Side-chain changes in a minibinder against a Rhodospirillales ACT domain-containing protein

The target was an ACT domain-containing protein from Rhodospirillales.

Target sequence: MQTQDRGHAPHSSTLSPRPSGSPRRKRKALPTQCFSVQALADPGTLPRVIGVFAKRGLVPSRLHAHRAPADRKDLVVDIHLADTDTEQARLIAQELRRQFCVEAVLVAEQQDVPHDR

Starting binder sequence: GITFNEVKRLLQEIRKKVEKRFPGYRLKNIKINLLEPGKKLEIYISPLYKKKEKRKPKELTEKEKEIHRKIIELVKDTFEKKYGKENVKVIKEN

All structures and binding outcomes described here were computed, and none was checked by experiment.

Trial 1 made the change F4L in the binder's first helix, and predicted binding was much weaker than for the starting design. Phe4 had rested against Cys34, Phe35, Ser36, Leu106 and Ala108 on the target's strands, whereas the leucine variant could not be placed reliably on the target. Leucine is also hydrophobic, but it was probably too small to cover a patch that the aromatic ring had spanned. Phe4 was kept.

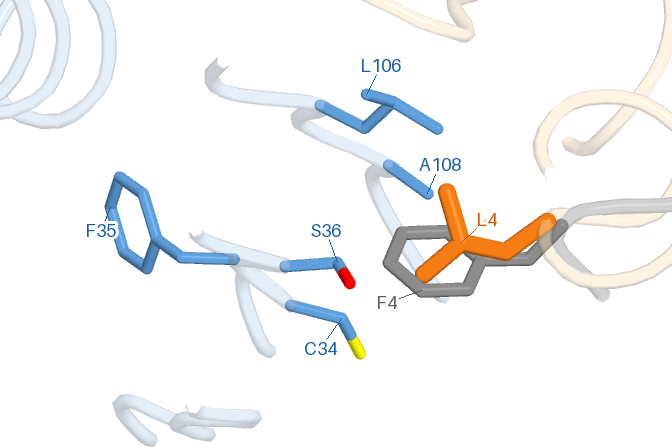
F4L with target Cys34, Phe35, Ser36, Leu106 and Ala108, showing the old side chain in gray, the new one in orange and target residues in blue. Dashes in these pictures mark polar contacts in a single prediction; some don't hold up in repeat predictions, and the text doesn't count them.

In trial 2, K8N in the same helix was predicted to destabilize the complex greatly. Lys8 had touched target Ser36, made a backbone-mediated hydrogen bond with Gln38 and formed a salt bridge with Asp78. No dependable binding mode emerged with asparagine, possibly because this short residue is poorly suited to a helix. The starting design remained the current lead.

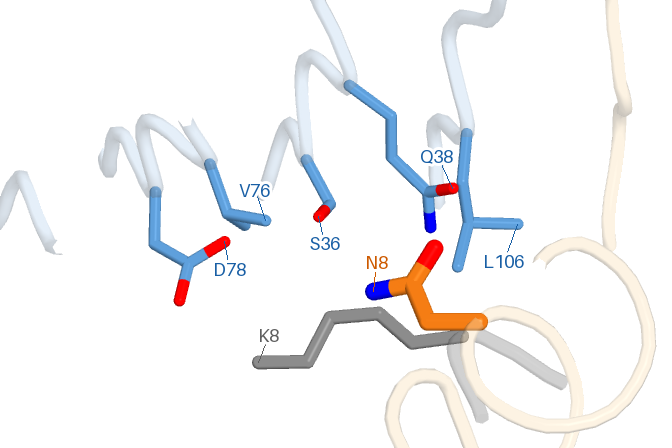
K8N, laid onto the earlier design's pose, with target Ser36, Gln38, Val76, Asp78 and Leu106.

Trial 3 introduced N33E in the binder's first strand, and predicted binding was stronger. Asn33 had contacted target Val107. Glu33 retained that contact and also lay against target Arg90, forming a salt bridge, while binder Pro37 lost its contact with target Gln111. Pairing an acid with the arginine plausibly helped in this background, and the variant became the current lead.

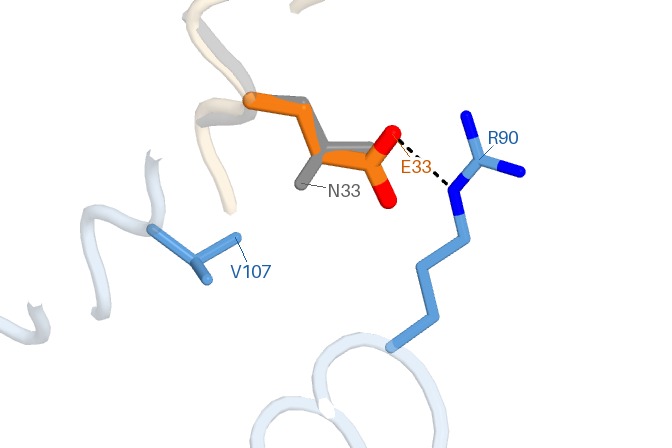
N33E with target Arg90 and Val107.

With the loop change L27E in trial 4, predicted binding was far weaker. Both leucine and glutamate only grazed target Glu103. Among several shifts elsewhere, target Arg97 lost a hydrogen bond from binder Asn29 and gained one from binder Ser46. These contacts did not explain so large an effect, although Leu27 may have supported the binder's own fold. The change was discarded.

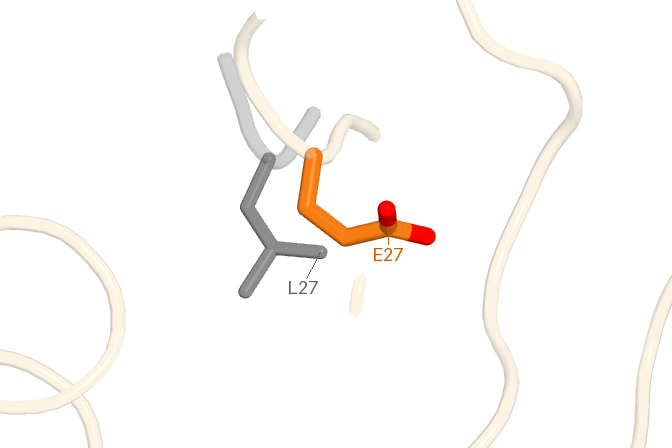
L27E, with no target residue near enough to be drawn.

Trial 5 tested R26A in the same loop and left predicted binding essentially unchanged. Alanine gave up the salt bridge from Arg26 to target Glu103 and scarcely reached that residue. The pairing appeared dispensable, perhaps because binder Arg15 also engaged Glu103. The current lead retained Arg26.

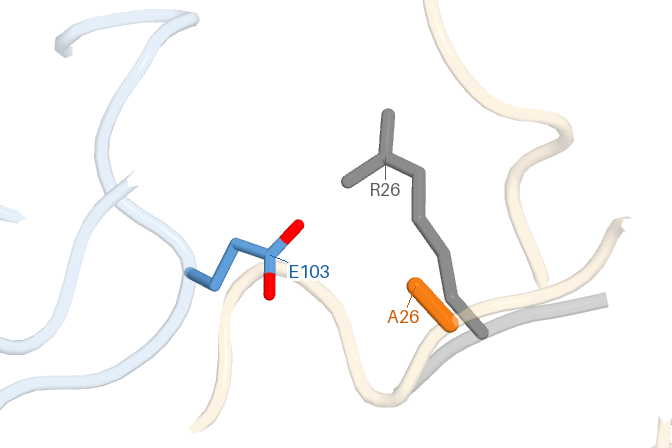
R26A with target Glu103.

Trial 6 combined K31F in the first strand with the loop change P37K, and the pair was predicted to stabilize the complex. Lys31 had hydrogen-bonded to target Gln94 but held a positive charge beside target Arg97. Phe31 removed that charge and settled against target Ala93, Arg97, Val105 and Val107, where small hydrophobic residues and the arginine's aliphatic stem can accommodate a ring. Binder residue 37 hardly reached target Gln111 before or after. The contacts pointed toward position 31, but this trial could not separate the changes, and both entered the current lead.

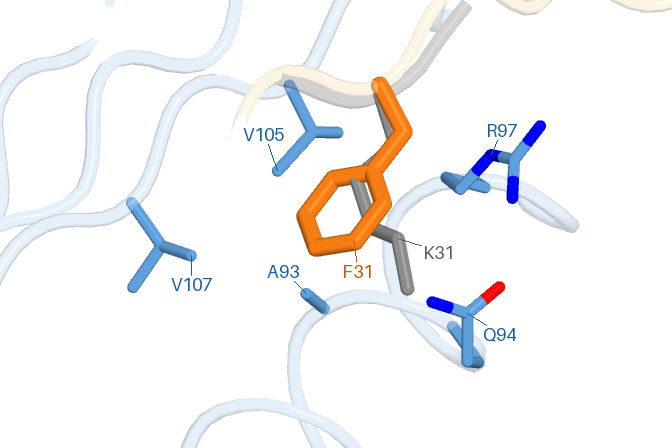
K31F with target Ala93, Gln94, Arg97, Val105 and Val107.

In trial 7, F31L made no appreciable difference to predicted binding. Leucine maintained contact with target Arg97 and Val105, added Gln94 and gave up Ala93 and Val107. A sizeable nonpolar side chain therefore seemed sufficient here, whether aromatic or not. Phe31 stayed in the current lead.

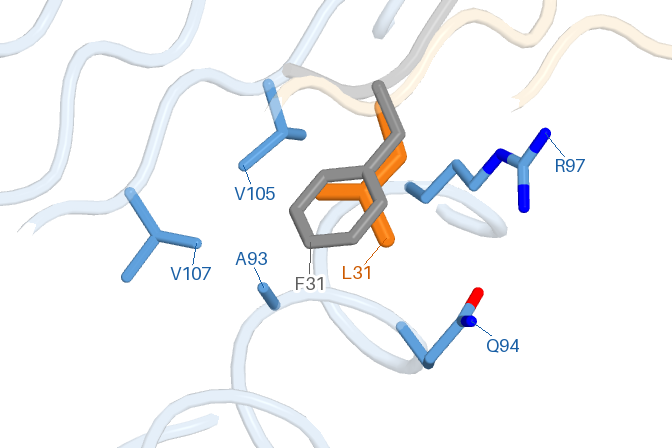
F31L with target Ala93, Gln94, Arg97, Val105 and Val107.

Trial 8 paired R15L in the first helix with E33D in the first strand, and predicted binding stayed about level. Arg15 had hydrogen-bonded to target Gln38 and formed salt bridges with Asp74 and Glu103, whereas Leu15 simply leaned on Gln38. Asp33 preserved the salt bridge to target Arg90 and the contact with Val107. The charged contacts of Arg15 thus appeared replaceable, at least in this combination. Neither change was adopted.

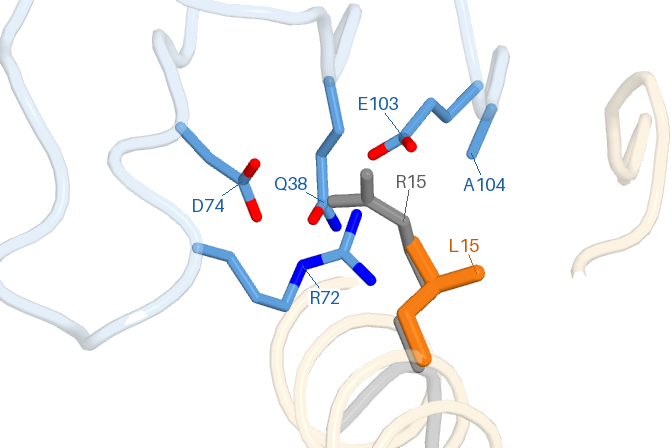
R15L with target Gln38, Arg72, Asp74, Glu103 and Ala104.

Trial 9 made the change F31D, which was predicted to destabilize the complex severely. Asp31 formed a salt bridge with target Arg97 but lost the ring's contacts with Ala93, Val105 and Val107, and binder Asn29 lost its hydrogen bonds to Arg97. Taken with the tolerated leucine, this suggested that covering the nonpolar surface mattered more than complementing the arginine's charge. Phe31 was retained.

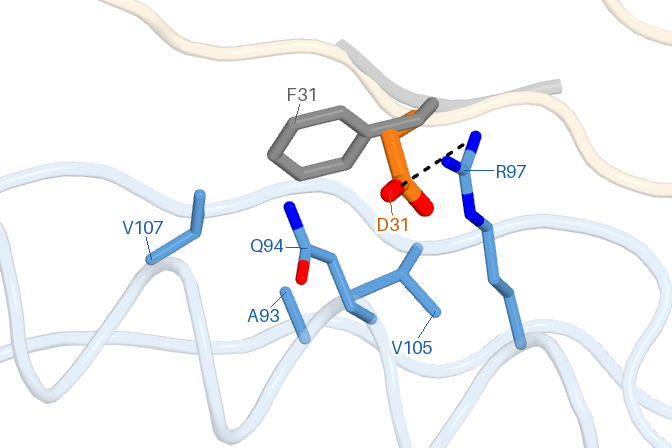
F31D with target Ala93, Gln94, Arg97, Val105 and Val107.

After the loop change K54E in trial 10, predicted binding was much as before. Lys54 had only brushed target Phe100, and Glu54 made no persistent contact with the target. The position was probably too peripheral for a charge reversal to matter, and the current lead stood.

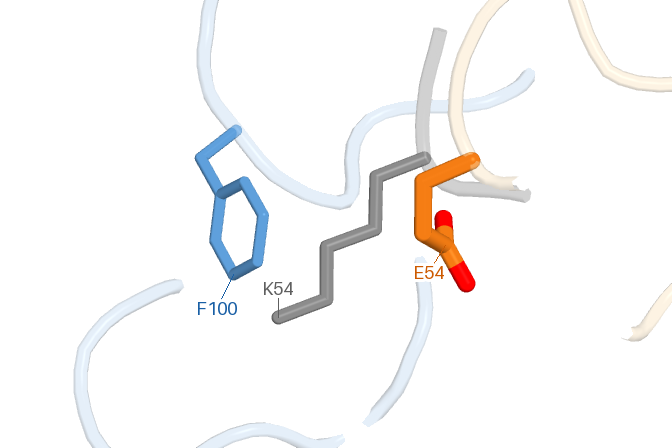
K54E with target Phe100.

Trial 11 introduced I32F and E33N in the first strand, with no clear effect on predicted binding. Phe32 preserved the backbone hydrogen bonds to target Val105 and Val107 and the contact with Leu106, and it also reached Ala104. Asn33 lost the salt bridge to target Arg90 and only skimmed Val107. A gain at one position may have offset a loss at the other, or both changes may have been neutral. Neither was carried forward.

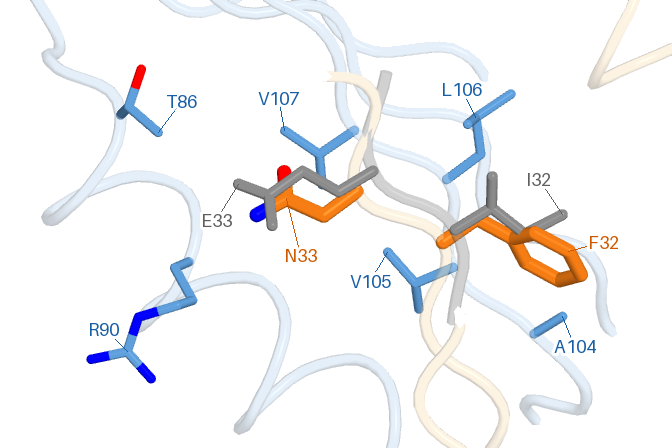
I32F and E33N with target Thr86, Arg90, Ala104, Val105, Leu106 and Val107.

Trial 12 combined V7Q in the first helix with the loop change R26P, and predicted binding was much weaker. Gln7 still touched target Leu106, as Val7 had. Pro26 lost the salt bridge to target Glu103 and found no lasting partner. The binder shifted on the target, and its Lys8 left target Ser36, Gln38 and Asp78 for Leu106. Since R26A had been tolerated, the missing Glu103 bridge was an unlikely cause. A polar group against Leu106 or a proline constraining the loop could each have been responsible, and both changes were dropped.

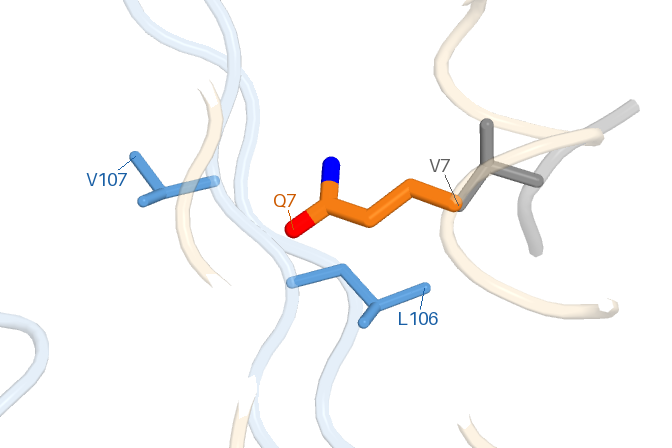
V7Q with target Leu106 and Val107.

In trial 13, K16Y in the first helix and K51Y in a loop were together predicted neither to stabilize nor to destabilize the complex. Lys16 had made marginal contact with target Asp71, and Tyr16 lay against target Arg72. Tyr51 removed a positive charge near target Lys73 but made no sustained contact. These outlying interactions seemed to count for little, and both lysines were kept.

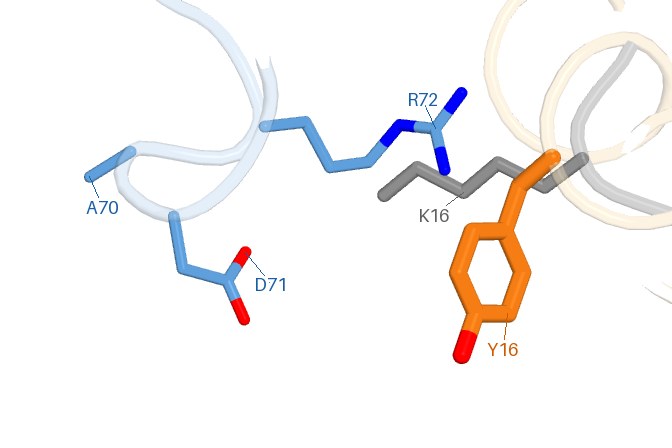
K16Y with target Ala70, Asp71 and Arg72.

Trial 14 tested E33P, and predicted binding was comparable to that of the current lead. Proline lost the salt bridge and made only glancing contact with target Arg90 and Val107. The bridge was apparently unnecessary in a binder that now carried Phe31 and Lys37, and the contacts did not explain why glutamate had helped earlier. Glu33 remained in place.

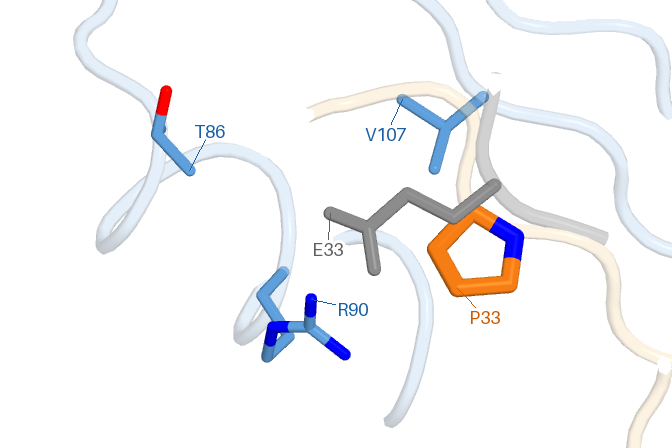
E33P with target Thr86, Arg90 and Val107.

With L35I in the first strand, trial 15 produced no real shift in predicted binding. Both side chains lay at the limit of contact with target Arg90, so exchanging one isomer for the other presumably altered little of the binding surface. The change was not retained.

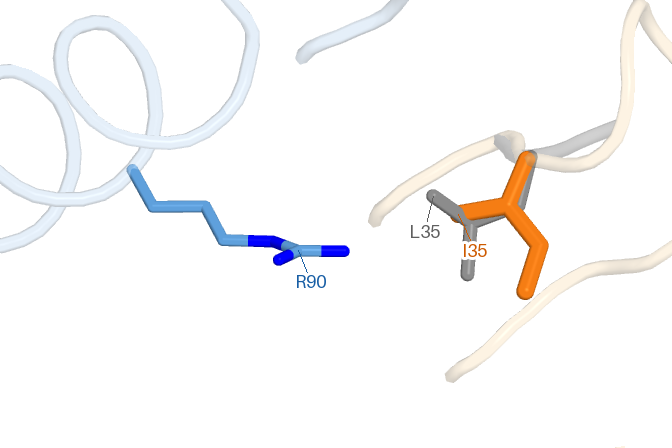
L35I with target Arg90.

Trial 16 joined R15K in the first helix to L34F in the first strand, a combination predicted to destabilize the complex. Lys15 kept the salt bridges to target Asp74 and Glu103 but lost the hydrogen bond to Gln38. Phe34 kept the backbone pairing with target Val107 and the contact with Ala108, and added Leu106. Binder Lys8 and Leu11 also lost interactions with target Gln38. The larger ring may have crowded the helix, or lysine may have anchored it less well. The two effects were not separated, and the pair was rejected.

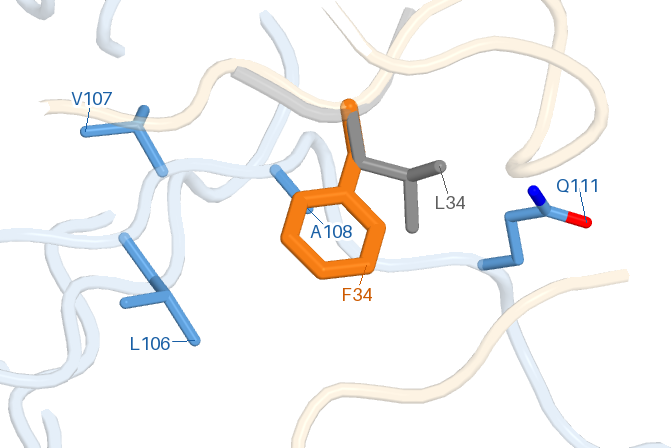
L34F with target Leu106, Val107, Ala108 and Gln111.

In trial 17, R15N in the first helix and I30S in the first strand gave weaker predicted binding. Asn15 still hydrogen-bonded to target Gln38 but formed neither salt bridge. Ser30 maintained the backbone bonds to target Glu103 and Val105 and the contact with Ala104, while binder Leu11 lost touch with target Gln38 and Ala104. Because the salt bridges had been expendable in trial 8, reduced nonpolar bulk around Ala104 was a plausible cause, although neither change was tested alone. Both were set aside.

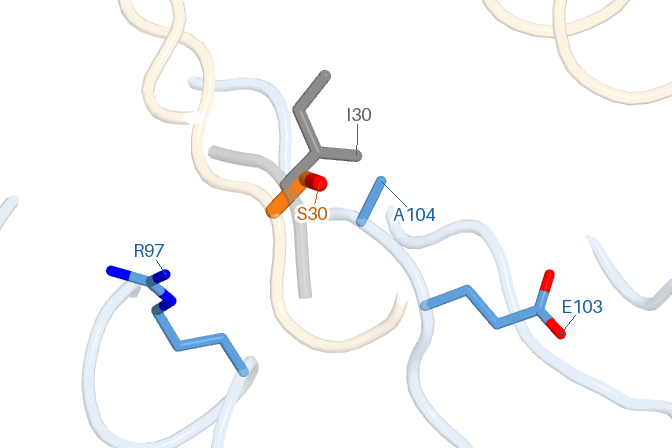
I30S with target Arg97, Glu103 and Ala104.

Trial 18 made the change K8Q, and predicted binding held roughly steady. Gln8 replaced the lysine's interactions with target Ser36, Gln38 and Asp78 with a hydrogen bond to Ser36, and binder Gln12 gained one to target Asp74. Loss of the Asp78 salt bridge was therefore unlikely to explain the K8N result by itself. Glutamine's greater length and better fit to a helix may have made the difference, although the two were tested in different backgrounds. Lys8 was kept.

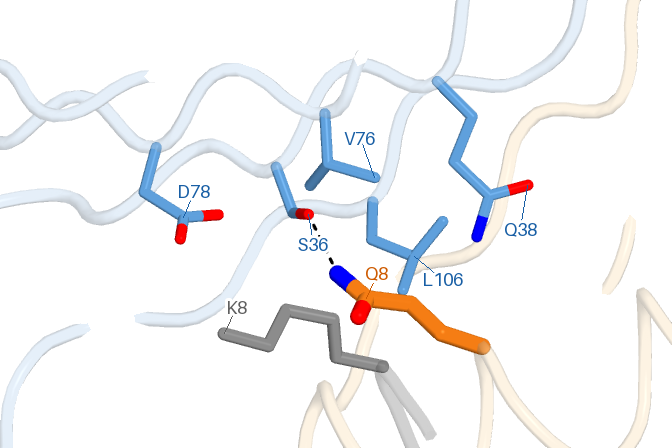
K8Q with target Ser36, Gln38, Val76, Asp78 and Leu106.

In trial 19, E93F near the binder's C terminus left predicted binding about the same. The salt bridge from Glu93 to target Arg97 gave way to a ring resting on that arginine, and binder Asn29 lost its hydrogen bonds to it. One kind of contact may have substituted for the other, or neither mattered much. The change was not adopted.

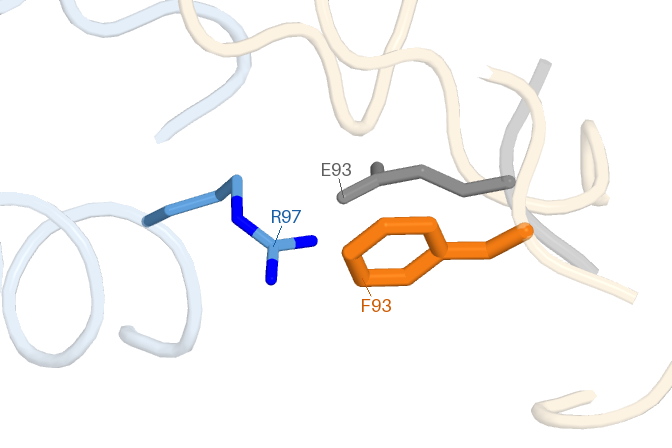
E93F with target Arg97.

The best design overall came from trial 6 and carried N33E, K31F and P37K. Its predicted binding was much stronger than that of the starting design, and its interface was modelled with confidence.

Final binder sequence: GITFNEVKRLLQEIRKKVEKRFPGYRLKNIFIELLEKGKKLEIYISPLYKKKEKRKPKELTEKEKEIHRKIIELVKDTFEKKYGKENVKVIKEN

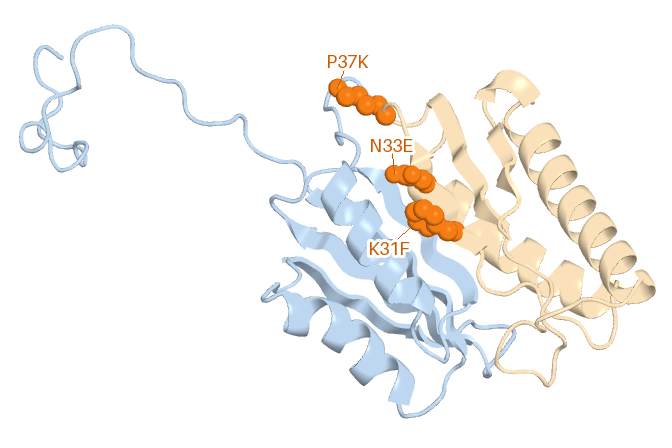
The whole final complex, with the target in pale blue, the binder in pale orange and the side chains that differ from the start as orange spheres.

The predictions favored a binder that paired the backbone of its residues 29 to 34 with the target strand from Glu103 to Val107 and laid a helix across the adjoining sheet. On that helix they favored a broad aromatic side chain at position 4 and a long polar one, lysine or glutamine, at position 8, with nonpolar Val7 and Leu11 facing target Leu106 and Ala104. On the binder's strand they favored phenylalanine or leucine at position 31, against target Arg97 and Val105, with Ile30, Leu34 and either isoleucine or phenylalanine at 32 completing the nonpolar surface. Glutamate at binder position 33, opposite target Arg90, helped initially, but its salt bridge was later dispensable, as were those from binder positions 8, 15, 26 and 93 in separate variants.

The predictions disfavored leucine at binder position 4, asparagine at 8 and an acid at 27 or 31, even where the acid gained a salt bridge. They also disfavored V7Q with R26P, R15K with L34F and R15N with I30S, although the responsible member of each pair remained unresolved. In general, they favored preserving nonpolar coverage of the target's strands over adding charge pairs.